Student: How does a nanobody grip a site that pairs an acidic helix with hydrophobic residues and a stretch of strand? The target is a YggL family protein from an unclassified Caballeronia.

Target: MAKNYNRRQRKKLHLGEFQELVFRARAQLVQALDAEQIDILIDTFLEECVEANGMLVCGGINEDGLAFCVQSERLRGSATDSQREIMRQWLEGRPEFIDIEISALMDGWYGYPDD

Starting nanobody: EVQLVESGGGLVQPGGSLRLSCVGSGRINRSNSLGWYRQAPGQEPEFLARIYTGGFQFYADSVKGRFTISRDLAKSTVYLQMDYLKPEDTAVYYCNAGRPARRDEAWGQGTQVTVSS

Here is the predicted structure of the unmutated complex.
Amino acid sequence: MAKNYNRRQRKKLHLGEFQELVFRARAQLVQALDAEQIDILIDTFLEECVEANGMLVCGGINEDGLAFCVQSERLRGSATDSQREIMRQWLEGRPEFIDIEISALMDGWYGYPDD
Amino acid sequence: EVQLVESGGGLVQPGGSLRLSCVGSGRINRSNSLGWYRQAPGQEPEFLARIYTGGFQFYADSVKGRFTISRDLAKSTVYLQMDYLKPEDTAVYYCNAGRPARRDEAWGQGTQVTVSS
């Protein structure tokens, strides 16, 4: 992949040591909550799980619940298996969530062919 | 000490569209979540949508698919695009800024939206 690229080129193209890894996370709600309860729950998740542990998320709510792509808050950084475990434990520790799915780490720029 | 001012309300026909704006006079930054509520006479306030820190969005079922929240942090502004308006959407619309988990939110004065033939 980085064949014939120097360090500056690899940094610009996000190759080799400049790969940025991410993961996906999703969860379903155990039961219907009203919109205000969900609003508070989302904000609590962002503060306690995401921001407190050096993560950034993007995504939203769909008919099945919450779904996110999770990345490191550090510029050019990668998400880690430790952050995957932190997120799994936080979601599992809450009574509101079931069917929690945390993906393996994947390349955030180029993805994987069978996705 | 954030002060919020809504605008863009008015009278519109059913099926029409409006875009509400909410401008902050203090610091509205990436650390704030920004939301919209409405209240019709004699009813409790209703949560509509929020854009959280980091850009994550959530919509109440009553407006999902018809309303879109967005923000422009450089202008300290949050928007609510409202499409396919119905008479039931008639209310005073309020924006807020802050963290709902902390109960640390500032509110605007509201803007009237009336959907009528």

Tutor: Burying acids is costly without polar partners, while hydrophobic patches need closely fitting side chains. Every structure and outcome here comes from computation, not measurement. Numbering runs sequentially along each chain, without an antibody scheme. The starting design is our first baseline.

Student: If we introduce Q57->L in CDR2 and P100->R in CDR3, should we expect improvement?

Tutor: No, expect a steep decline. Binder Q57 has no steady contact, while P100 rests against target D39 and D43. The variant finds no reliable placement, and neither edit can be singled out.

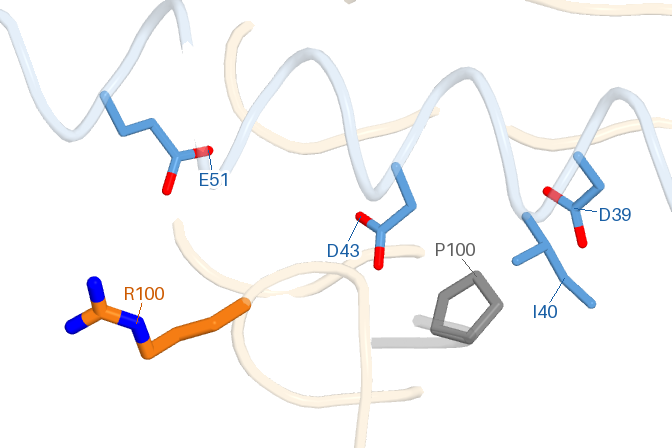
Binder P100->R near target D39, D43 and E51, with old side chains gray, new ones orange and target residues blue. Only one of the repeated predictions is pictured each time, with dashes for its possible hydrogen bonds; the text goes by what most predictions agree on, which may be fewer bonds.

Student: Would ordering R50->L, in CDR2, give me a better binder?

Tutor: No, a much worse one is predicted. Binder R50 forms a salt bridge with target D39. Leucine cannot pair with that acid, which may explain why docking becomes uncertain.

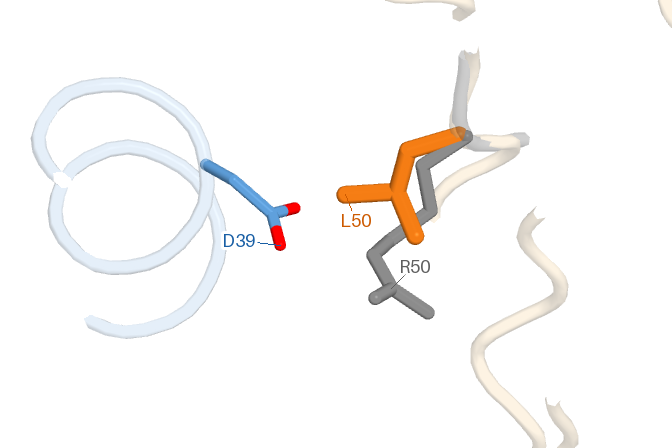
Binder R50->L beside target D39.

Student: Would G55->N with A101->F tighten or loosen the grip?

Tutor: Loosen it greatly, the model says. Binder G55 has no lasting contact; A101 touches target D43 and T44, with a backbone hydrogen bond to D43. No convincing pose remains to show why.

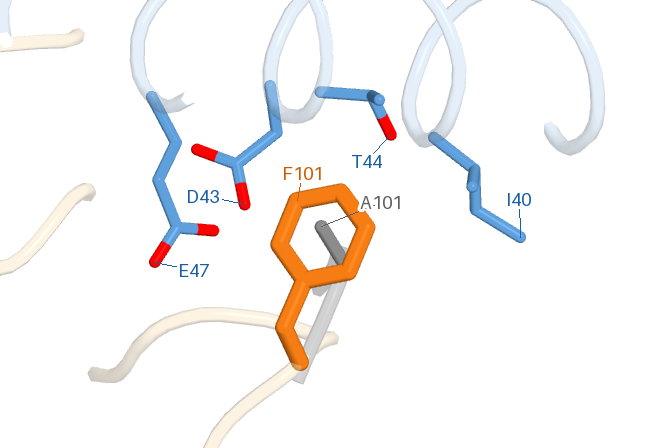
Binder A101->F near target D43, T44 and E47.

Student: Would P100->F hurt how the binder sticks?

Tutor: Yes, it's predicted to hurt badly, leaving no dependable pose. Phenylalanine may suit proline's place against target D39 and D43 poorly, adding bulk without complementary charge.

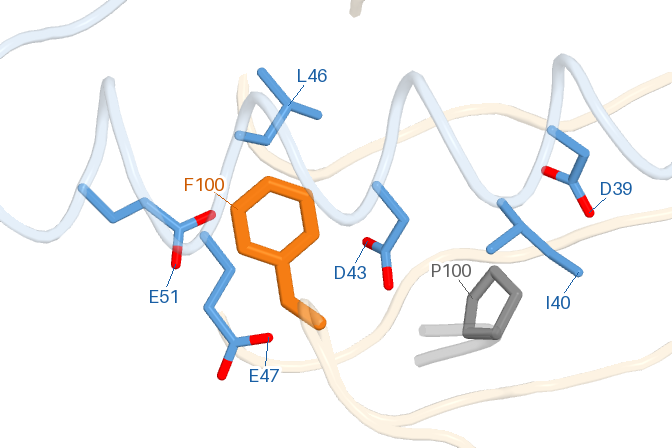
Binder P100->F near target D39, D43 and E47.

Student: Should we expect improvement from R50->S, F56->P and F58->W?

Tutor: No, expect a sharp decline, with no settled placement. Together they remove the bridge to target D39 and alter both CDR2 rings covering target I42 and I61, so blame is hard to assign.

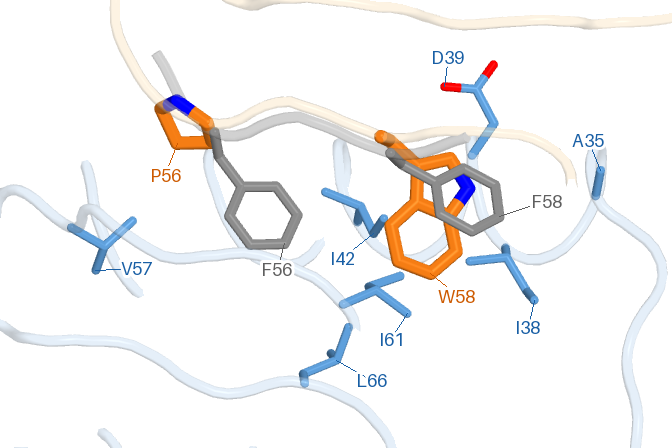
Binder F56->P and F58->W near target I38, I42 and I61.

Student: Would P100->R with A101->F give me a better binder?

Tutor: Yes, a predicted better binder, and our new baseline. Binder R100 gives up proline's contact with target D39 but meets L46 and forms salt bridges with D43, E47 and E51. Binder F101 keeps the backbone bond to target D43 and extends its packing to E47. Positive charge plausibly suits this acidic cluster, yet both edits appeared in losing combinations, so context matters.

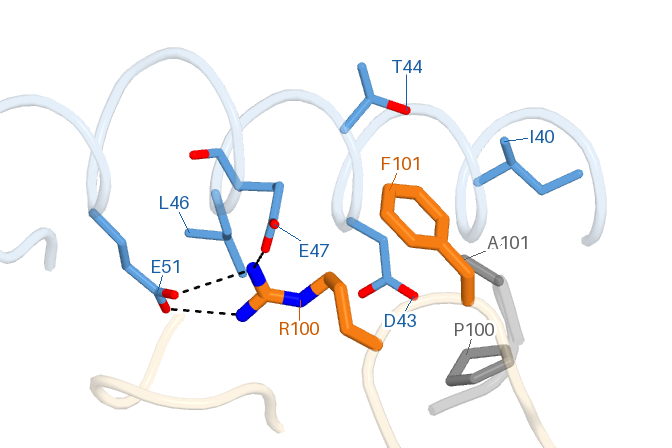
Binder P100->R and A101->F with target D43, T44, E47 and E51.

Student: Would F56->Y tighten or loosen the grip?

Tutor: Loosen it sharply, by prediction, with no trustworthy pose. Binder F56 nestles among target I42, F45, V57, G59, G60, I61 and F68. That largely nonpolar pocket may offer a hydroxyl neither room nor a partner.

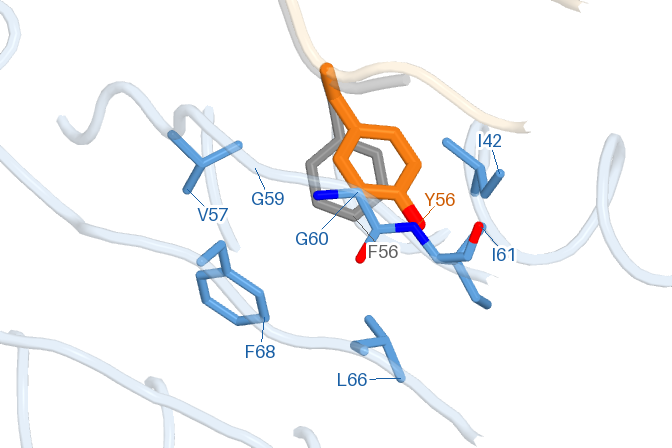
Binder F56->Y near target I42, V57, I61 and F68.

Student: Would F56->T with R100->E hurt?

Tutor: Yes, it's predicted to hurt greatly. The binder sits differently: T56 trades the pocket for target L56, and E100, without arginine's salt bridges, only grazes target C58 and Y112. Lost bulk and charge repulsion could both contribute.

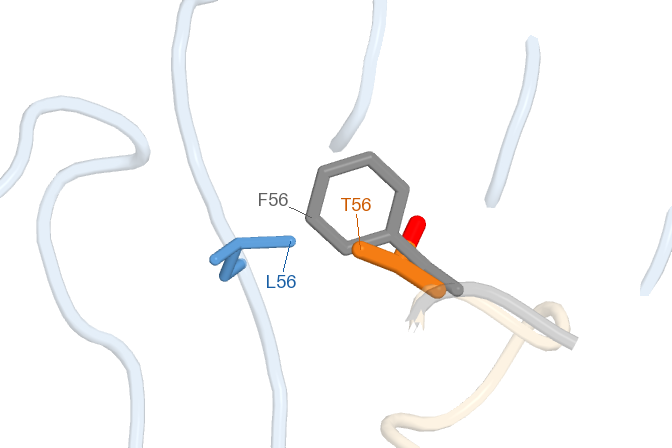
Binder F56->T beside target L56.

Student: Should we expect improvement from Y52->K, T53->Y and F56->M?

Tutor: No, expect a large decline. In the baseline, binder Y52 and T53 hydrogen-bond to target D39 and E51 respectively, and F56 fills the pocket. With all three replaced, docking is unresolved and the causes inseparable.

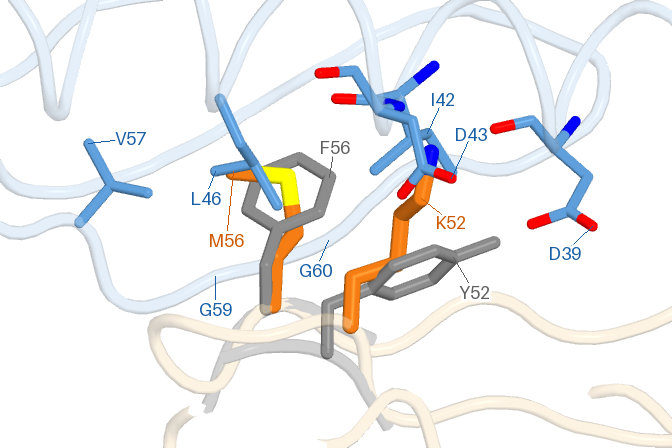
Binder Y52->K and F56->M near target D39, I42 and V57.

Student: Would ordering F58->L give me a better binder?

Tutor: No, a far worse one in the prediction, with no secure pose. Binder F58 covers target A35, I38, I42 and I61. Leucine is hydrophobic too, but perhaps lacks the breadth for this patch.

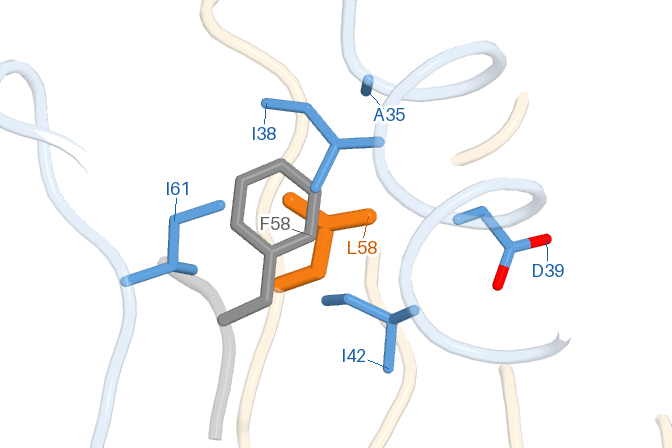
Binder F58->L near target A35, I38, I42 and I61.

Student: Would F101->H tighten or loosen the grip?

Tutor: Loosen it considerably, as modelled. Histidine gains a hydrogen bond to target E47 but loses the backbone bond to D43 and contact with T44. Binder R100 also loses target L46 and its E47 bridge. Phenylalanine may seat the whole loop better.

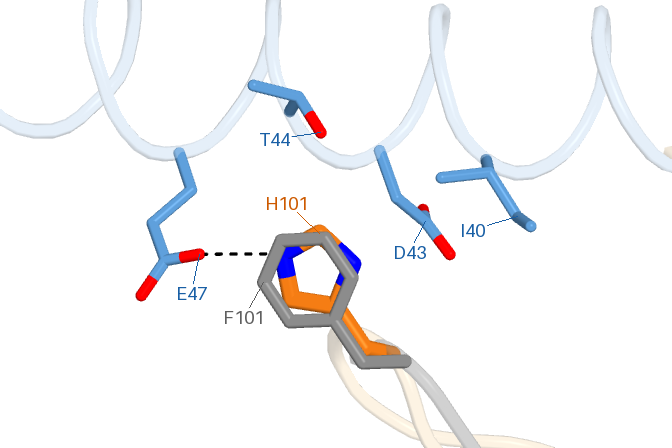
Binder F101->H with target D43, T44 and E47.

Student: Would Y52->D hurt?

Tutor: Yes, it's predicted to hurt severely, leaving the placement uncertain. Binder Y52 bonds to target D39 while leaning on I42 and L46. Aspartate removes the ring and probably repels the nearby acids.

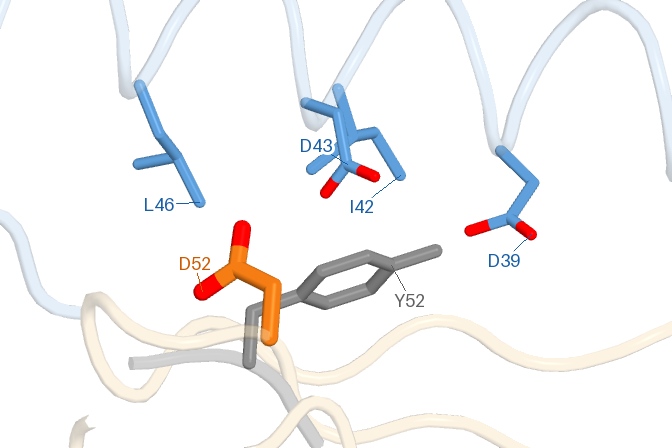
Binder Y52->D near target D39, I42, D43 and L46.

Student: Should we expect improvement from Y52->L with F56->I?

Tutor: No, expect a major decline, again without a credible pose. Both stay hydrophobic, but the hydroxyl serving target D39 disappears, along with both rings against I42. Either loss could matter.

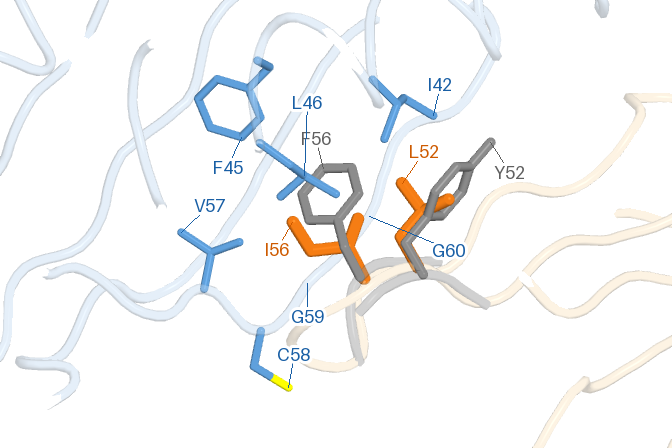
Binder Y52->L and F56->I near target I42, F45 and L46.

Student: Would G55->N alone give me a better binder?

Tutor: Yes, a better one is predicted, and it joins the baseline. Binder G55 brushes target V57 and G59; asparagine adds only a faint touch on C58. Those contacts don't explain the gain.

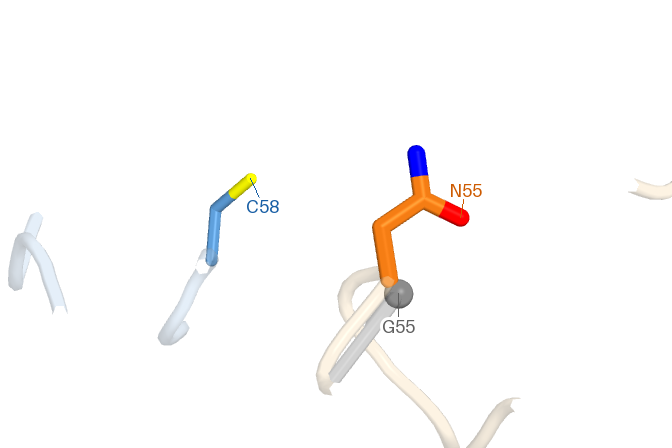
Binder G55->N beside target C58.

Student: Would T53->G, G54->F and Q57->L tighten or loosen the grip?

Tutor: Tighten it, the model says, so all three carry forward. Binder position 54 goes from skimming target V57 and C58 to packing against L56 and Q71. Binder L57 keeps glutamine's backbone bonds to target G59 and I61, and N55 gains one to V57. Binder position 53 loses its bond to target E51, and R50 its bridge to D39. Better packing and strand pairing may outweigh those losses, though no edit earns individual credit.

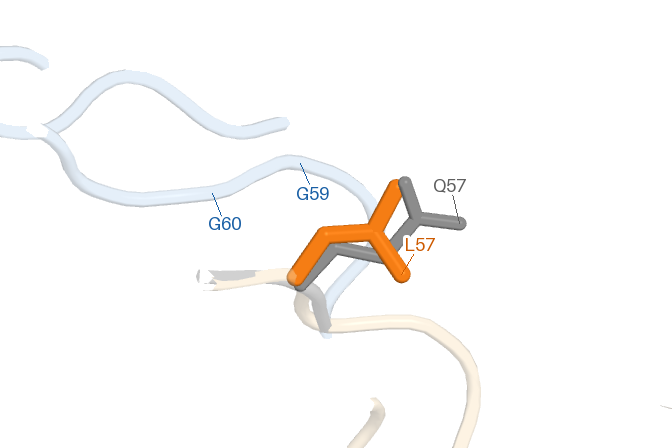
Binder Q57->L beside target G59 and G60.

Student: Would N55->S, R100->N and F101->H hurt?

Tutor: Yes, they're predicted to hurt heavily. Binder S55 keeps the backbone bond to target G59 but loses V57. Binder N100 swaps arginine's salt bridges for a hydrogen bond to target E47, and H101 loses steady contact. Binder R50 regains its bridge to target D39, apparently too little compensation.

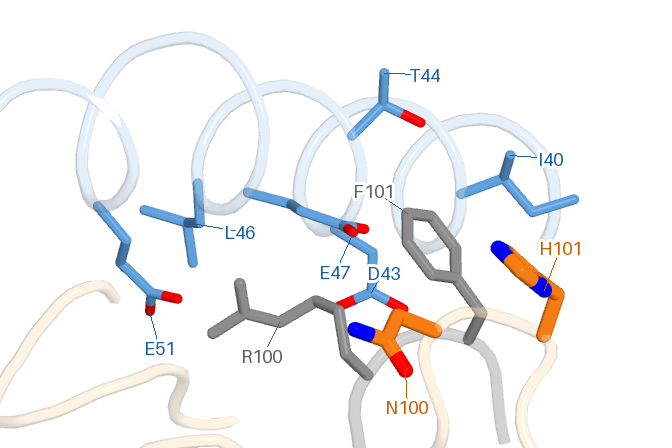
Binder R100->N and F101->H near target D43, E47 and E51.

Student: Should we expect improvement from G53->V, F54->Q and F58->Y?

Tutor: No, expect a decline. Binder V53 packs against target L46, Q54 trades target Q71 for a bond to V57's backbone, and Y58 adds target N62. However, binder N55 loses its backbone bonds to target V57 and G59, and binder D61 nears another acid, target D64. Weaker strand pairing may be the cost.

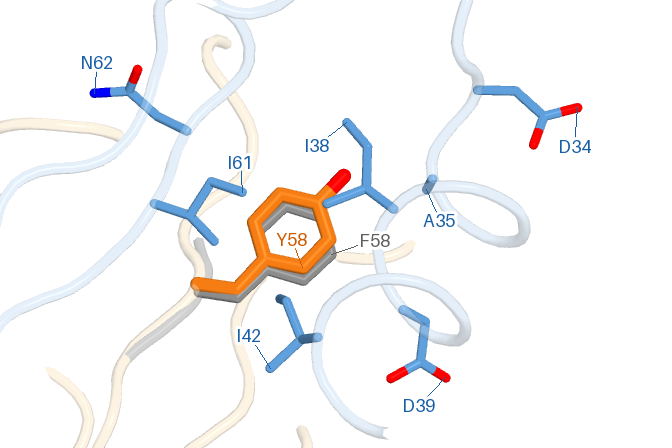
Binder F58->Y near target I38, I42, I61 and N62.

Student: Which design comes out best overall?

Tutor: The baseline carrying T53->G, G54->F, G55->N, Q57->L, P100->R and A101->F. It is predicted to be far better than the start, with a confidently modelled interface.

Final nanobody: EVQLVESGGGLVQPGGSLRLSCVGSGRINRSNSLGWYRQAPGQEPEFLARIYGFNFLFYADSVKGRFTISRDLAKSTVYLQMDYLKPEDTAVYYCNAGRRFRRDEAWGQGTQVTVSS

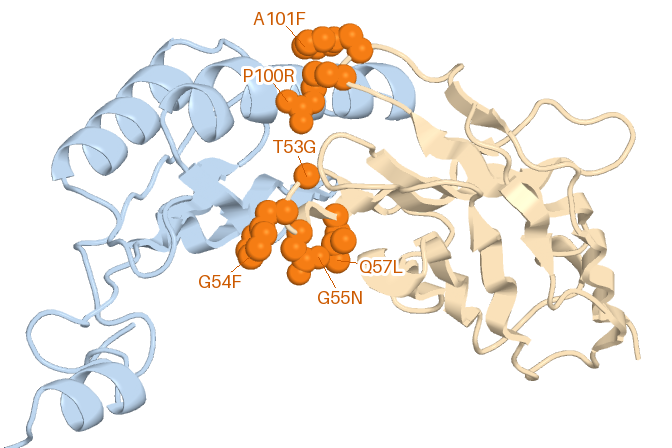
The final complex, with the target pale blue, the binder pale orange and changed side chains as orange spheres.

Student: So what does this target want from a binder?

Tutor: The predictions favor an aromatic CDR2 running along the target strand. That means binder F56 in the pocket, F58 over target I38, I42 and I61, and Y52 combining packing with a hydrogen bond to target D39. Binder N55 and L57 supply backbone pairing, while F54, introduced alongside other edits, covers target L56.

In CDR3, they favor positive charge toward the acidic helix: binder R100 meets target D43, E47 and E51, and R103 meets target D39 and D43, with F101 packed alongside. They disfavor acids facing that helix, smaller residues replacing the rings, a hydroxyl at binder position 56, and added contacts that come at the expense of backbone pairing.